The target is the ribosome hibernation promoting factor from Rhodobacterales, possibly a single domain of it: MRYQISGKQIDIGEALQTHVQQELGAAVGKYAERPTDAQVVFSKSGHEFVCEATVHLSTGLNASAKAHSNEIYSAFDACCEKMEKQLRRYKRRLKDHHQTRAEPVELFGASSYILASTDDSDAQEPETLQPMIIAEMQTKIATLSVGEAVMQMELAGSPVLVFRKEGNEGLNVVYRREDGNIGWIDP
The starting binder, a two-helix minibinder: SRDEEIFEMLIEAKAKLDRLASRLAKILDKGDGGENSPEIRRLIRKIARQQIYMERLREELRRRSQ

Here is the predicted structure of the unmutated complex.
Amino acid sequence: MRYQISGKQIDIGEALQTHVQQELGAAVGKYAERPTDAQVVFSKSGHEFVCEATVHLSTGLNASAKAHSNEIYSAFDACCEKMEKQLRRYKRRLKDHHQTRAEPVELFGASSYILASTDDSDAQEPETLQPMIIAEMQTKIATLSVGEAVMQMELAGSPVLVFRKEGNEGLNVVYRREDGNIGWIDP
Amino acid sequence: SRDEEIFEMLIEAKAKLDRLASRLAKILDKGDGGENSPEIRRLIRKIARQQIYMERLREELRRRSQ
Repeated sequence: MRYQISGKQIDIGEALQTHVQQELGAAVGKYAERPTDAQVVFSKSGHEFVCEATVHLSTGLNASAKAHSNEIYSAFDACCEKMEKQLRRYKRRLKDHHQTRAEPVELFGASSYILASTDDSDAQEPETLQPMIIAEMQTKIATLSVGEAVMQMELAGSPVLVFRKEGNEGLNVVYRREDGNIGWIDP
Repeated sequence: SRDEEIFEMLIEAKAKLDRLASRLAKILDKGDGGENSPEIRRLIRKIARQQIYMERLREELRRRSQ
């Protein structure tokens, strides 16, 4: 597994980097098959250290965890514990679902303009996109059951996931409501 | 390095995704019955594009790691 370990305006010594590689590698290795990359970012928020870890799996899935503490090693240890817990829950849920997981849908190469990050402005976008852009978005969005979409959203630590529902042509969305429950949009 | 650039782009992309998701959740949690409104549809499209963008960045990382 390749590691990218960095600090945002924080000096991260070699001892911490070695600790991260050893502990995160052990935790991930217990529950995930064939991890490819790990990104660990340390930052400071007020008087606390923040650790965010993302692990990329060969299946195309991402696992993410975040923690904070007054001490940088403790922030990582808590983050690592959360990562392990997320991966354990995910593995258990796959077992319970009898592995009806469809393989990731085909991802076709597309024009680079559709790959650009979107503008955050409040400016109104066109109501319709060019047909080619819309088709590309639909072919690059994974086809999942709602339950699989929720599991992947939670594994990634993401507040939202857009997916194509099994047996449906349109895009669906699962998201974290402000009350902590899961919302589902079937447009 | 190229890998570091891609990781930084992923951090920025995730922050943007979080903002879009927050806007979506706020509109829906108000309960105005606008689940099919043009504003919700625009937000969903922006989120989908951001999701694809992030996946393409991760694919590049996988390709570089073999």

No binding was measured here: the structures of the complexes are computed models, and each ranking is a prediction drawn from them.

The first trial makes two replacements, F7→I and E59→M. F7 sits near the start of the binder's first helix, against Q4 and Q39 on the target's strands. E59, on the second helix, has no steady contact with the target. The pair ranks higher than the starting design, so both replacements are kept and this becomes the parent. I7 still rests on the target's Q4, while M59 touches nothing steadily. Elsewhere, the binder's K14 gains a hydrogen bond to S64 of the target. A plausible reason is that a smaller, non-aromatic side chain suits the polar pair better, though M59 changed at the same time.

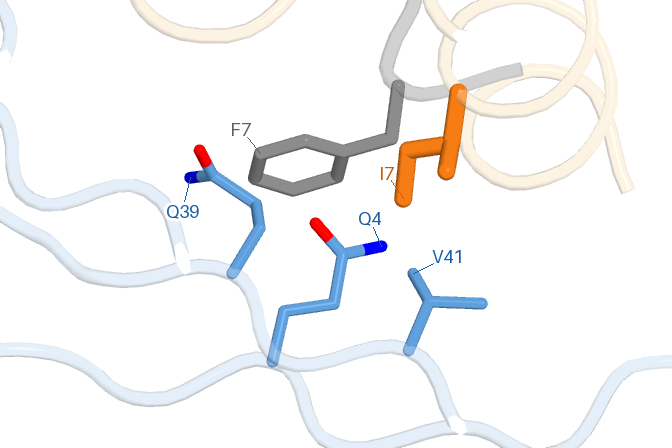
Replacement F7→I near the target's Q4, Q39 and V41, with the old side chain in gray, the new one in orange and the target's residues in blue. The close-ups each come from a single predicted structure, whose polar contacts are dashed; the text counts only contacts that most of the models share.

Next come K16→R on the first helix and Y53→R on the second. In the parent, K16 lies against the target's D120, in a loop, and Y53 against L115, in a helix. The result ranks level with the parent, which stays. Neither new arginine holds a steady contact, and two hydrogen bonds elsewhere, from the binder's K14 and R56, disappear. Since the ranking hardly moves, these contacts probably add little to the predicted binding.

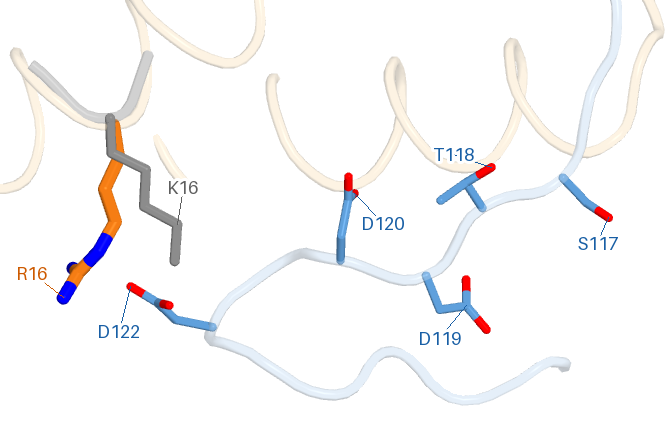
Replacement K16→R near the target's S117, T118, D119, D120 and D122.

The following trial pairs I44→M with L61→D, both on the second helix. I44 packs against V173 on a target strand, and L61 against Q39. This version ranks far lower, and the parent is retained. On paper the contacts look richer: M44 reaches the target's L171, V173 and P187, while D61 forms a salt bridge with R2 and a hydrogen bond to Q39. The binder's E35 does lose its contact with I185, but that seems a small loss for so large a drop. The contacts don't settle the cause, nor which replacement is at fault.

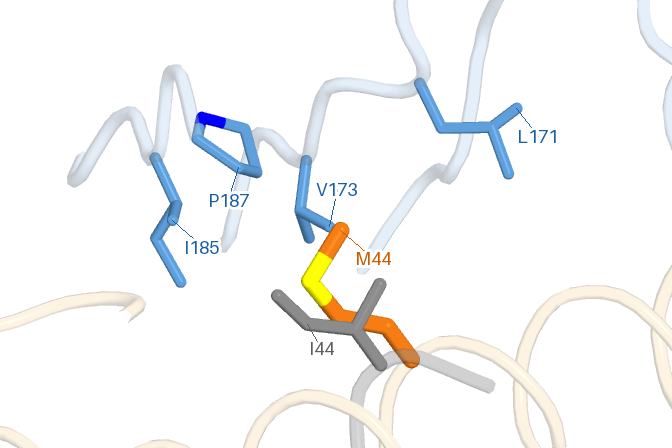
Replacement I44→M near the target's L171, V173, I185 and P187.

R23→N and A25→M are both on the first helix. R23 forms a salt bridge with the target's D122, and the small A25 rests on Y175. Together they leave the ranking about where it was, and neither is carried forward. N23, which has no charge, makes no steady contact, whereas M25 stays on Y175. The salt bridge from position 23 therefore appears dispensable, unless the larger side chain at 25 makes up for its loss.

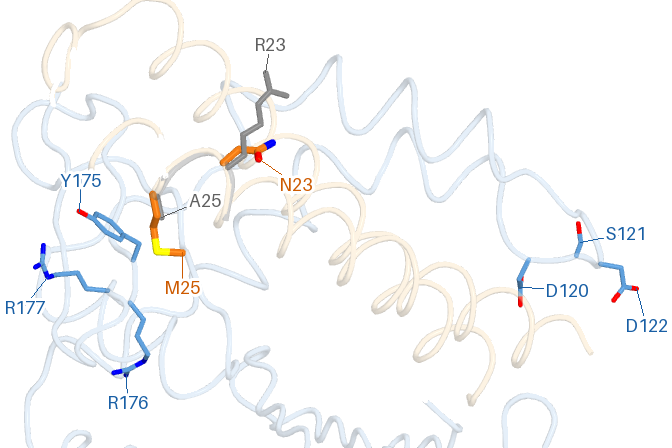
Replacements A25→M and R23→N near the target's D120, S121, D122, Y175, R176 and R177.

Now E8→Y on the first helix is combined with R56→A on the second. E8 touches nothing steadily. R56 is busy: it forms a salt bridge with the target's E136, packs against I114, L115 and E136, and hydrogen-bonds to the backbone of S111. With both replacements the design ranks higher, and it becomes the new parent. Y8 now covers the target's K8 and V41, while A56 has only a slight touch on L107. An aromatic ring can cover nonpolar surface that a charged glutamate cannot, which may explain the gain. The arginine's many contacts were evidently not essential in this combination.

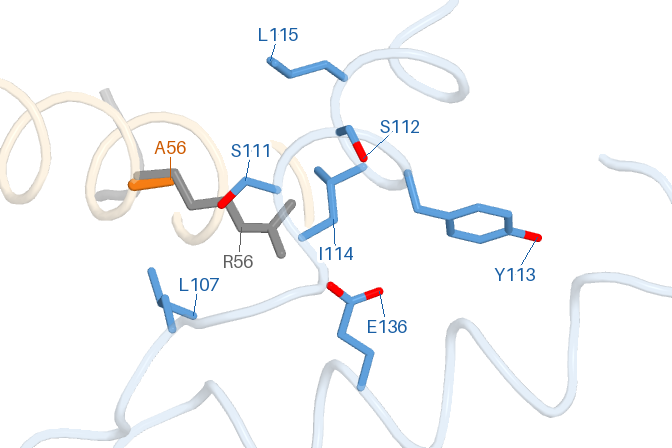
Replacement R56→A near the target's L107, S111, S112, Y113, I114, L115 and E136.

I7→V and A48→T are tried next. In this parent, I7 lies on the target's Q4 and Q39, and A48, on the second helix, on M137 and V162. The outcome is a ranking on par with the parent, which remains in place. V7 leans on Q39 and V41, T48 keeps only V162, and the modelled binder settles somewhat differently on the target. R49 of the binder also loses its salt bridge with E125. Valine and isoleucine are both compact and nonpolar, so little change at position 7 is unsurprising.

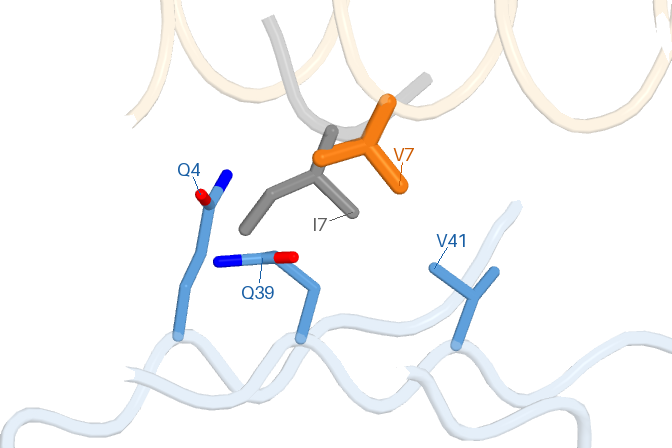
Replacement I7→V near the target's Q4, Q39 and V41.

I52→V and S65→A affect the second helix, S65 close to its end. I52 packs against the target's M137, K140 and I141. S65 packs on R2 and hydrogen-bonds to it through its own backbone. Again the ranking stays about the same, and the parent is unchanged. V52 keeps all three neighbors, and A65 keeps the backbone hydrogen bond, which doesn't depend on the serine side chain. Both replacements are modest in size, in keeping with the flat result.

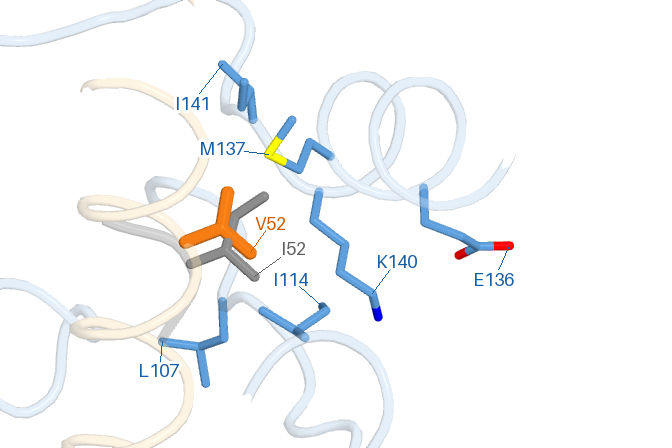
Replacement I52→V near the target's L107, I114, E136, M137, K140 and I141.

The next pair is D29→H, near the end of the first helix, and E55→V on the second. D29 forms a salt bridge with the target's R177 and hydrogen bonds to Y175 and to the backbone of E178, although its negative charge also sits close to that of E178. E55 only grazes G60 and N62. No clear shift in ranking follows, and the parent is kept. H29 rests on E178 alone, and V55 just brushes K140. Losing the attraction to R177 may be offset by easing the repulsion from E178.

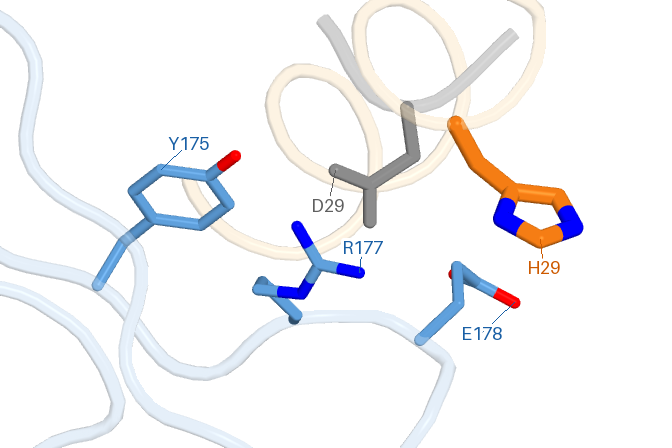
Replacement D29→H near the target's Y175, R177 and E178.

L17→I and A21→V lie one turn apart on the first helix. L17 packs against the target's V160, and A21 against P159 and V160. The double replacement ranks far lower and is dropped. I17 hardly meets V160, V21 loses P159, and contacts from the binder's D18, A25 and D29 go too. Both new side chains branch close to the backbone, and that bulk may fit poorly here, but the trial can't say which one matters more.

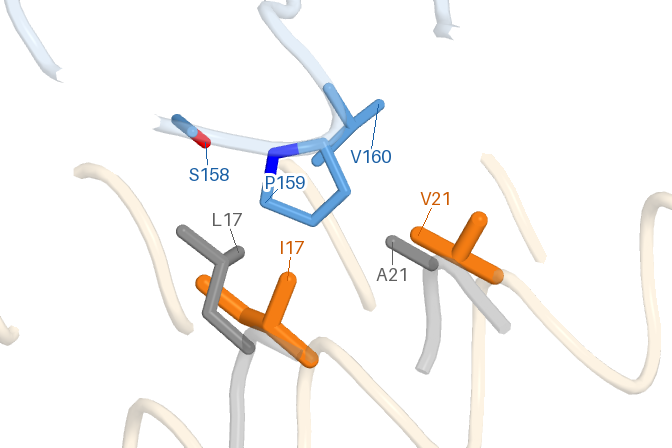
Replacements A21→V and L17→I near the target's S158, P159 and V160.

On the second helix, Q51→Y is joined by R64→P. Q51 packs against the target's L161 and V162 and hydrogen-bonds to the backbone of V162. R64, near the binder's end, makes only faint contact with R2. This combination falls far below the parent in the ranking, and the parent stands. Y51 still packs against V162 but loses the hydrogen bond, and P64 touches nothing steadily. The bulkier tyrosine may give up a well-matched polar contact, though proline, which disrupts helices, could also be to blame.

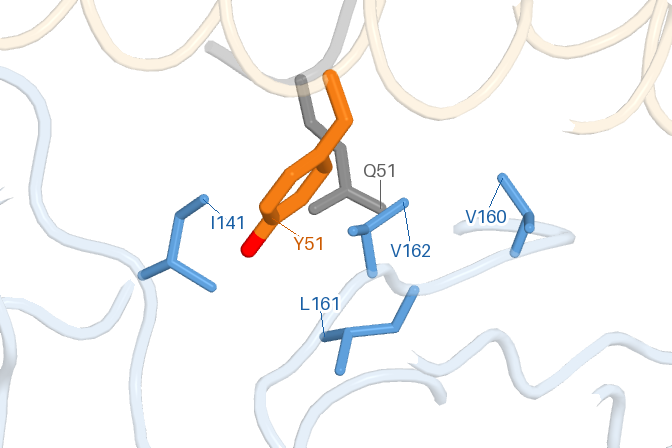
Replacement Q51→Y near the target's I141, V160, L161 and V162.

I7→N and I11→N put two asparagines on the same side of the first helix. I7 packs against the target's Q4 and Q39, and I11 against V41. A far lower ranking results, and neither replacement is kept. N7 scarcely touches Q39, N11 scarcely touches K8, and the binder's Y8 loses its own contact with K8. Asparagine is a polar substitute for a nonpolar side chain, a poor match for V41 in particular.

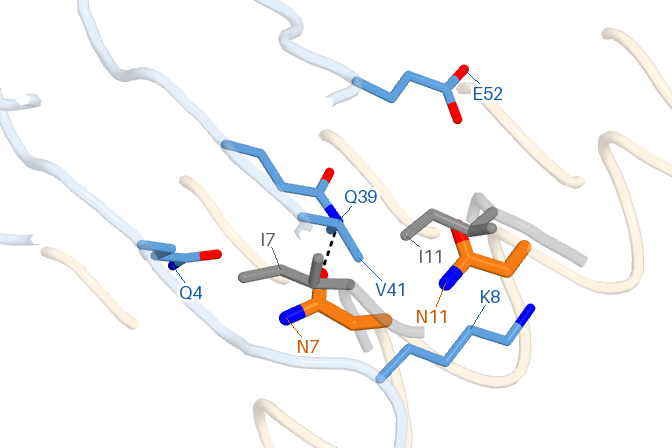
Replacements I7→N and I11→N near the target's Q4, K8, Q39, V41 and E52.

D18→N, on the first helix, goes with L61→F, on the second. D18 packs against the target's P159, and L61 against Q39. The design holds its rank without improving on the parent, which therefore stays. Both new residues keep their old neighbors, even though the modelled pose moves and a few contacts elsewhere are lost. A larger nonpolar group at 61 seems tolerated, and the negative charge at 18 seems unnecessary.

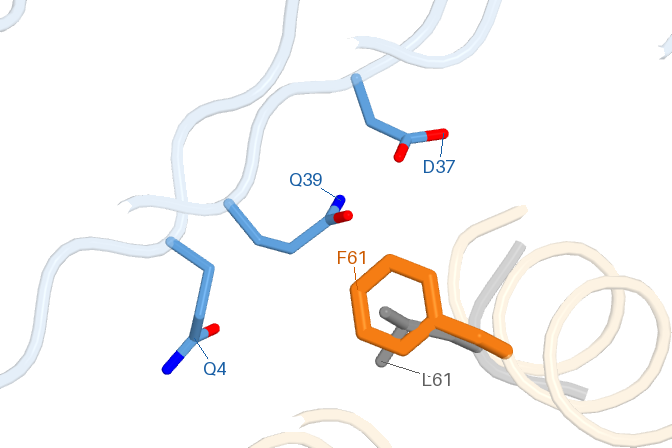
Replacement L61→F near the target's Q4, D37 and Q39.

I7→T returns to the start of the first helix, with L28→V near its end. I7 packs against the target's Q4 and Q39, and L28 against Y175 and I185. The pair ranks higher, and both replacements pass into the new parent. T7 hydrogen-bonds to Q4 while still packing on Q39, and V28 keeps both its neighbors. Threonine's hydroxyl offers the polar Q4 a partner that isoleucine lacks, a likely but unproven source of the gain, since position 28 changed too.

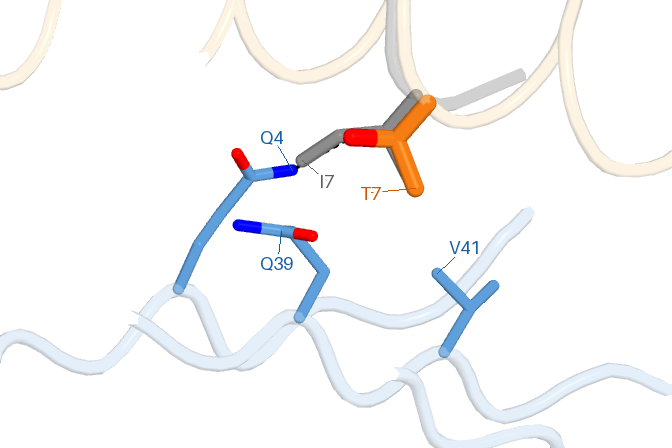
Replacement I7→T near the target's Q4, Q39 and V41.

Y8→W and I52→L each swap one nonpolar or aromatic side chain for another. Y8 packs against the target's K8 and V41, and I52 against I141. This version ranks lower, and the parent remains. W8 keeps both contacts, and L52 even adds T139 to I141. The contacts therefore don't account for the drop; tryptophan's extra bulk is one possibility.

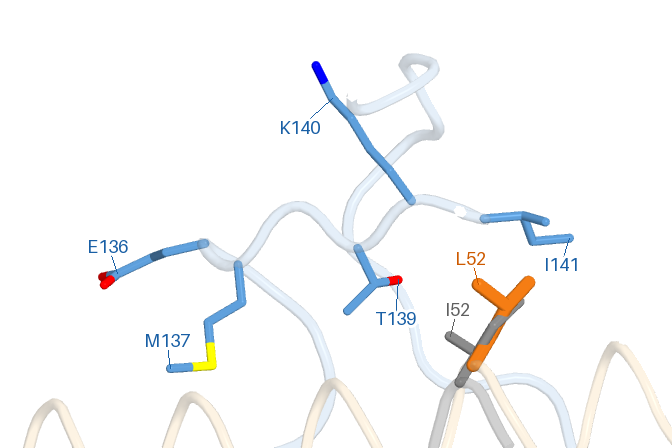
Replacement I52→L near the target's E136, M137, T139, K140 and I141.

K46→F and I52→P are both on the second helix. K46 has only light contact with the target's D120, S121 and D122, while I52 packs against I141. The ranking falls far below the parent's, and neither replacement is kept. F46 has no steady contact, P52 moves to M137, and the whole pose shifts, loosening the contacts of the binder's E4, T7 and Y8. Proline in the middle of a helix tends to break it, which would fit such a wide disturbance, although losing the lysine's positive charge near two aspartates may add to it.

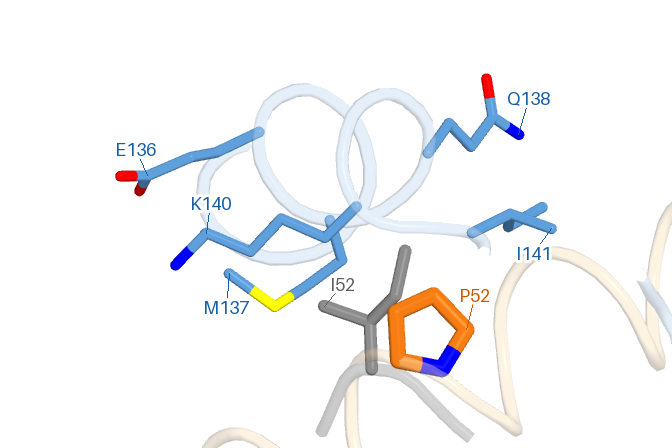
Replacement I52→P near the target's E136, M137, Q138, K140 and I141.

The best design is thus the one from the trial of I7→T and L28→V. It ranks far higher than the starting design and differs from it by F7→T, E8→Y, L28→V, R56→A and E59→M: SRDEEITYMLIEAKAKLDRLASRLAKIVDKGDGGENSPEIRRLIRKIARQQIYMEALRMELRRRSQ

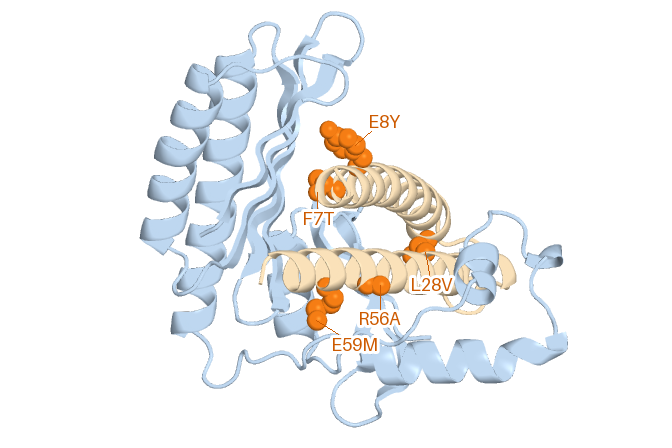
The whole final complex, with the target in pale blue, the binder in pale orange and the side chains that differ from the start as orange spheres.

For this target, the predictions favor a first helix that opens with a compact side chain at position 7, ideally one that can also hydrogen-bond to the target's Q4, then tyrosine at 8 and a nonpolar residue at 11 to cover V41. Further along, leucine at 17 and alanine at 21 suit the stretch around P159 and V160, and modest nonpolar residues at 25 and 28 suit Y175 and I185. On the second helix, they favor isoleucine at 44 against V173, glutamine at 51 for the backbone of V162, and isoleucine or valine at 52 beside I141. Basic residues at 42, 45 and 49 match the target's acidic D122 and E125, but the salt bridges tested at 23 and 29 could be lost without a clear penalty.

What to avoid is asparagine at 7 and 11 together, branched replacements at 17 and 21 together, and proline within the second helix. Because replacements were made in pairs, most of these lessons belong to the pair, and the share of each position remains open.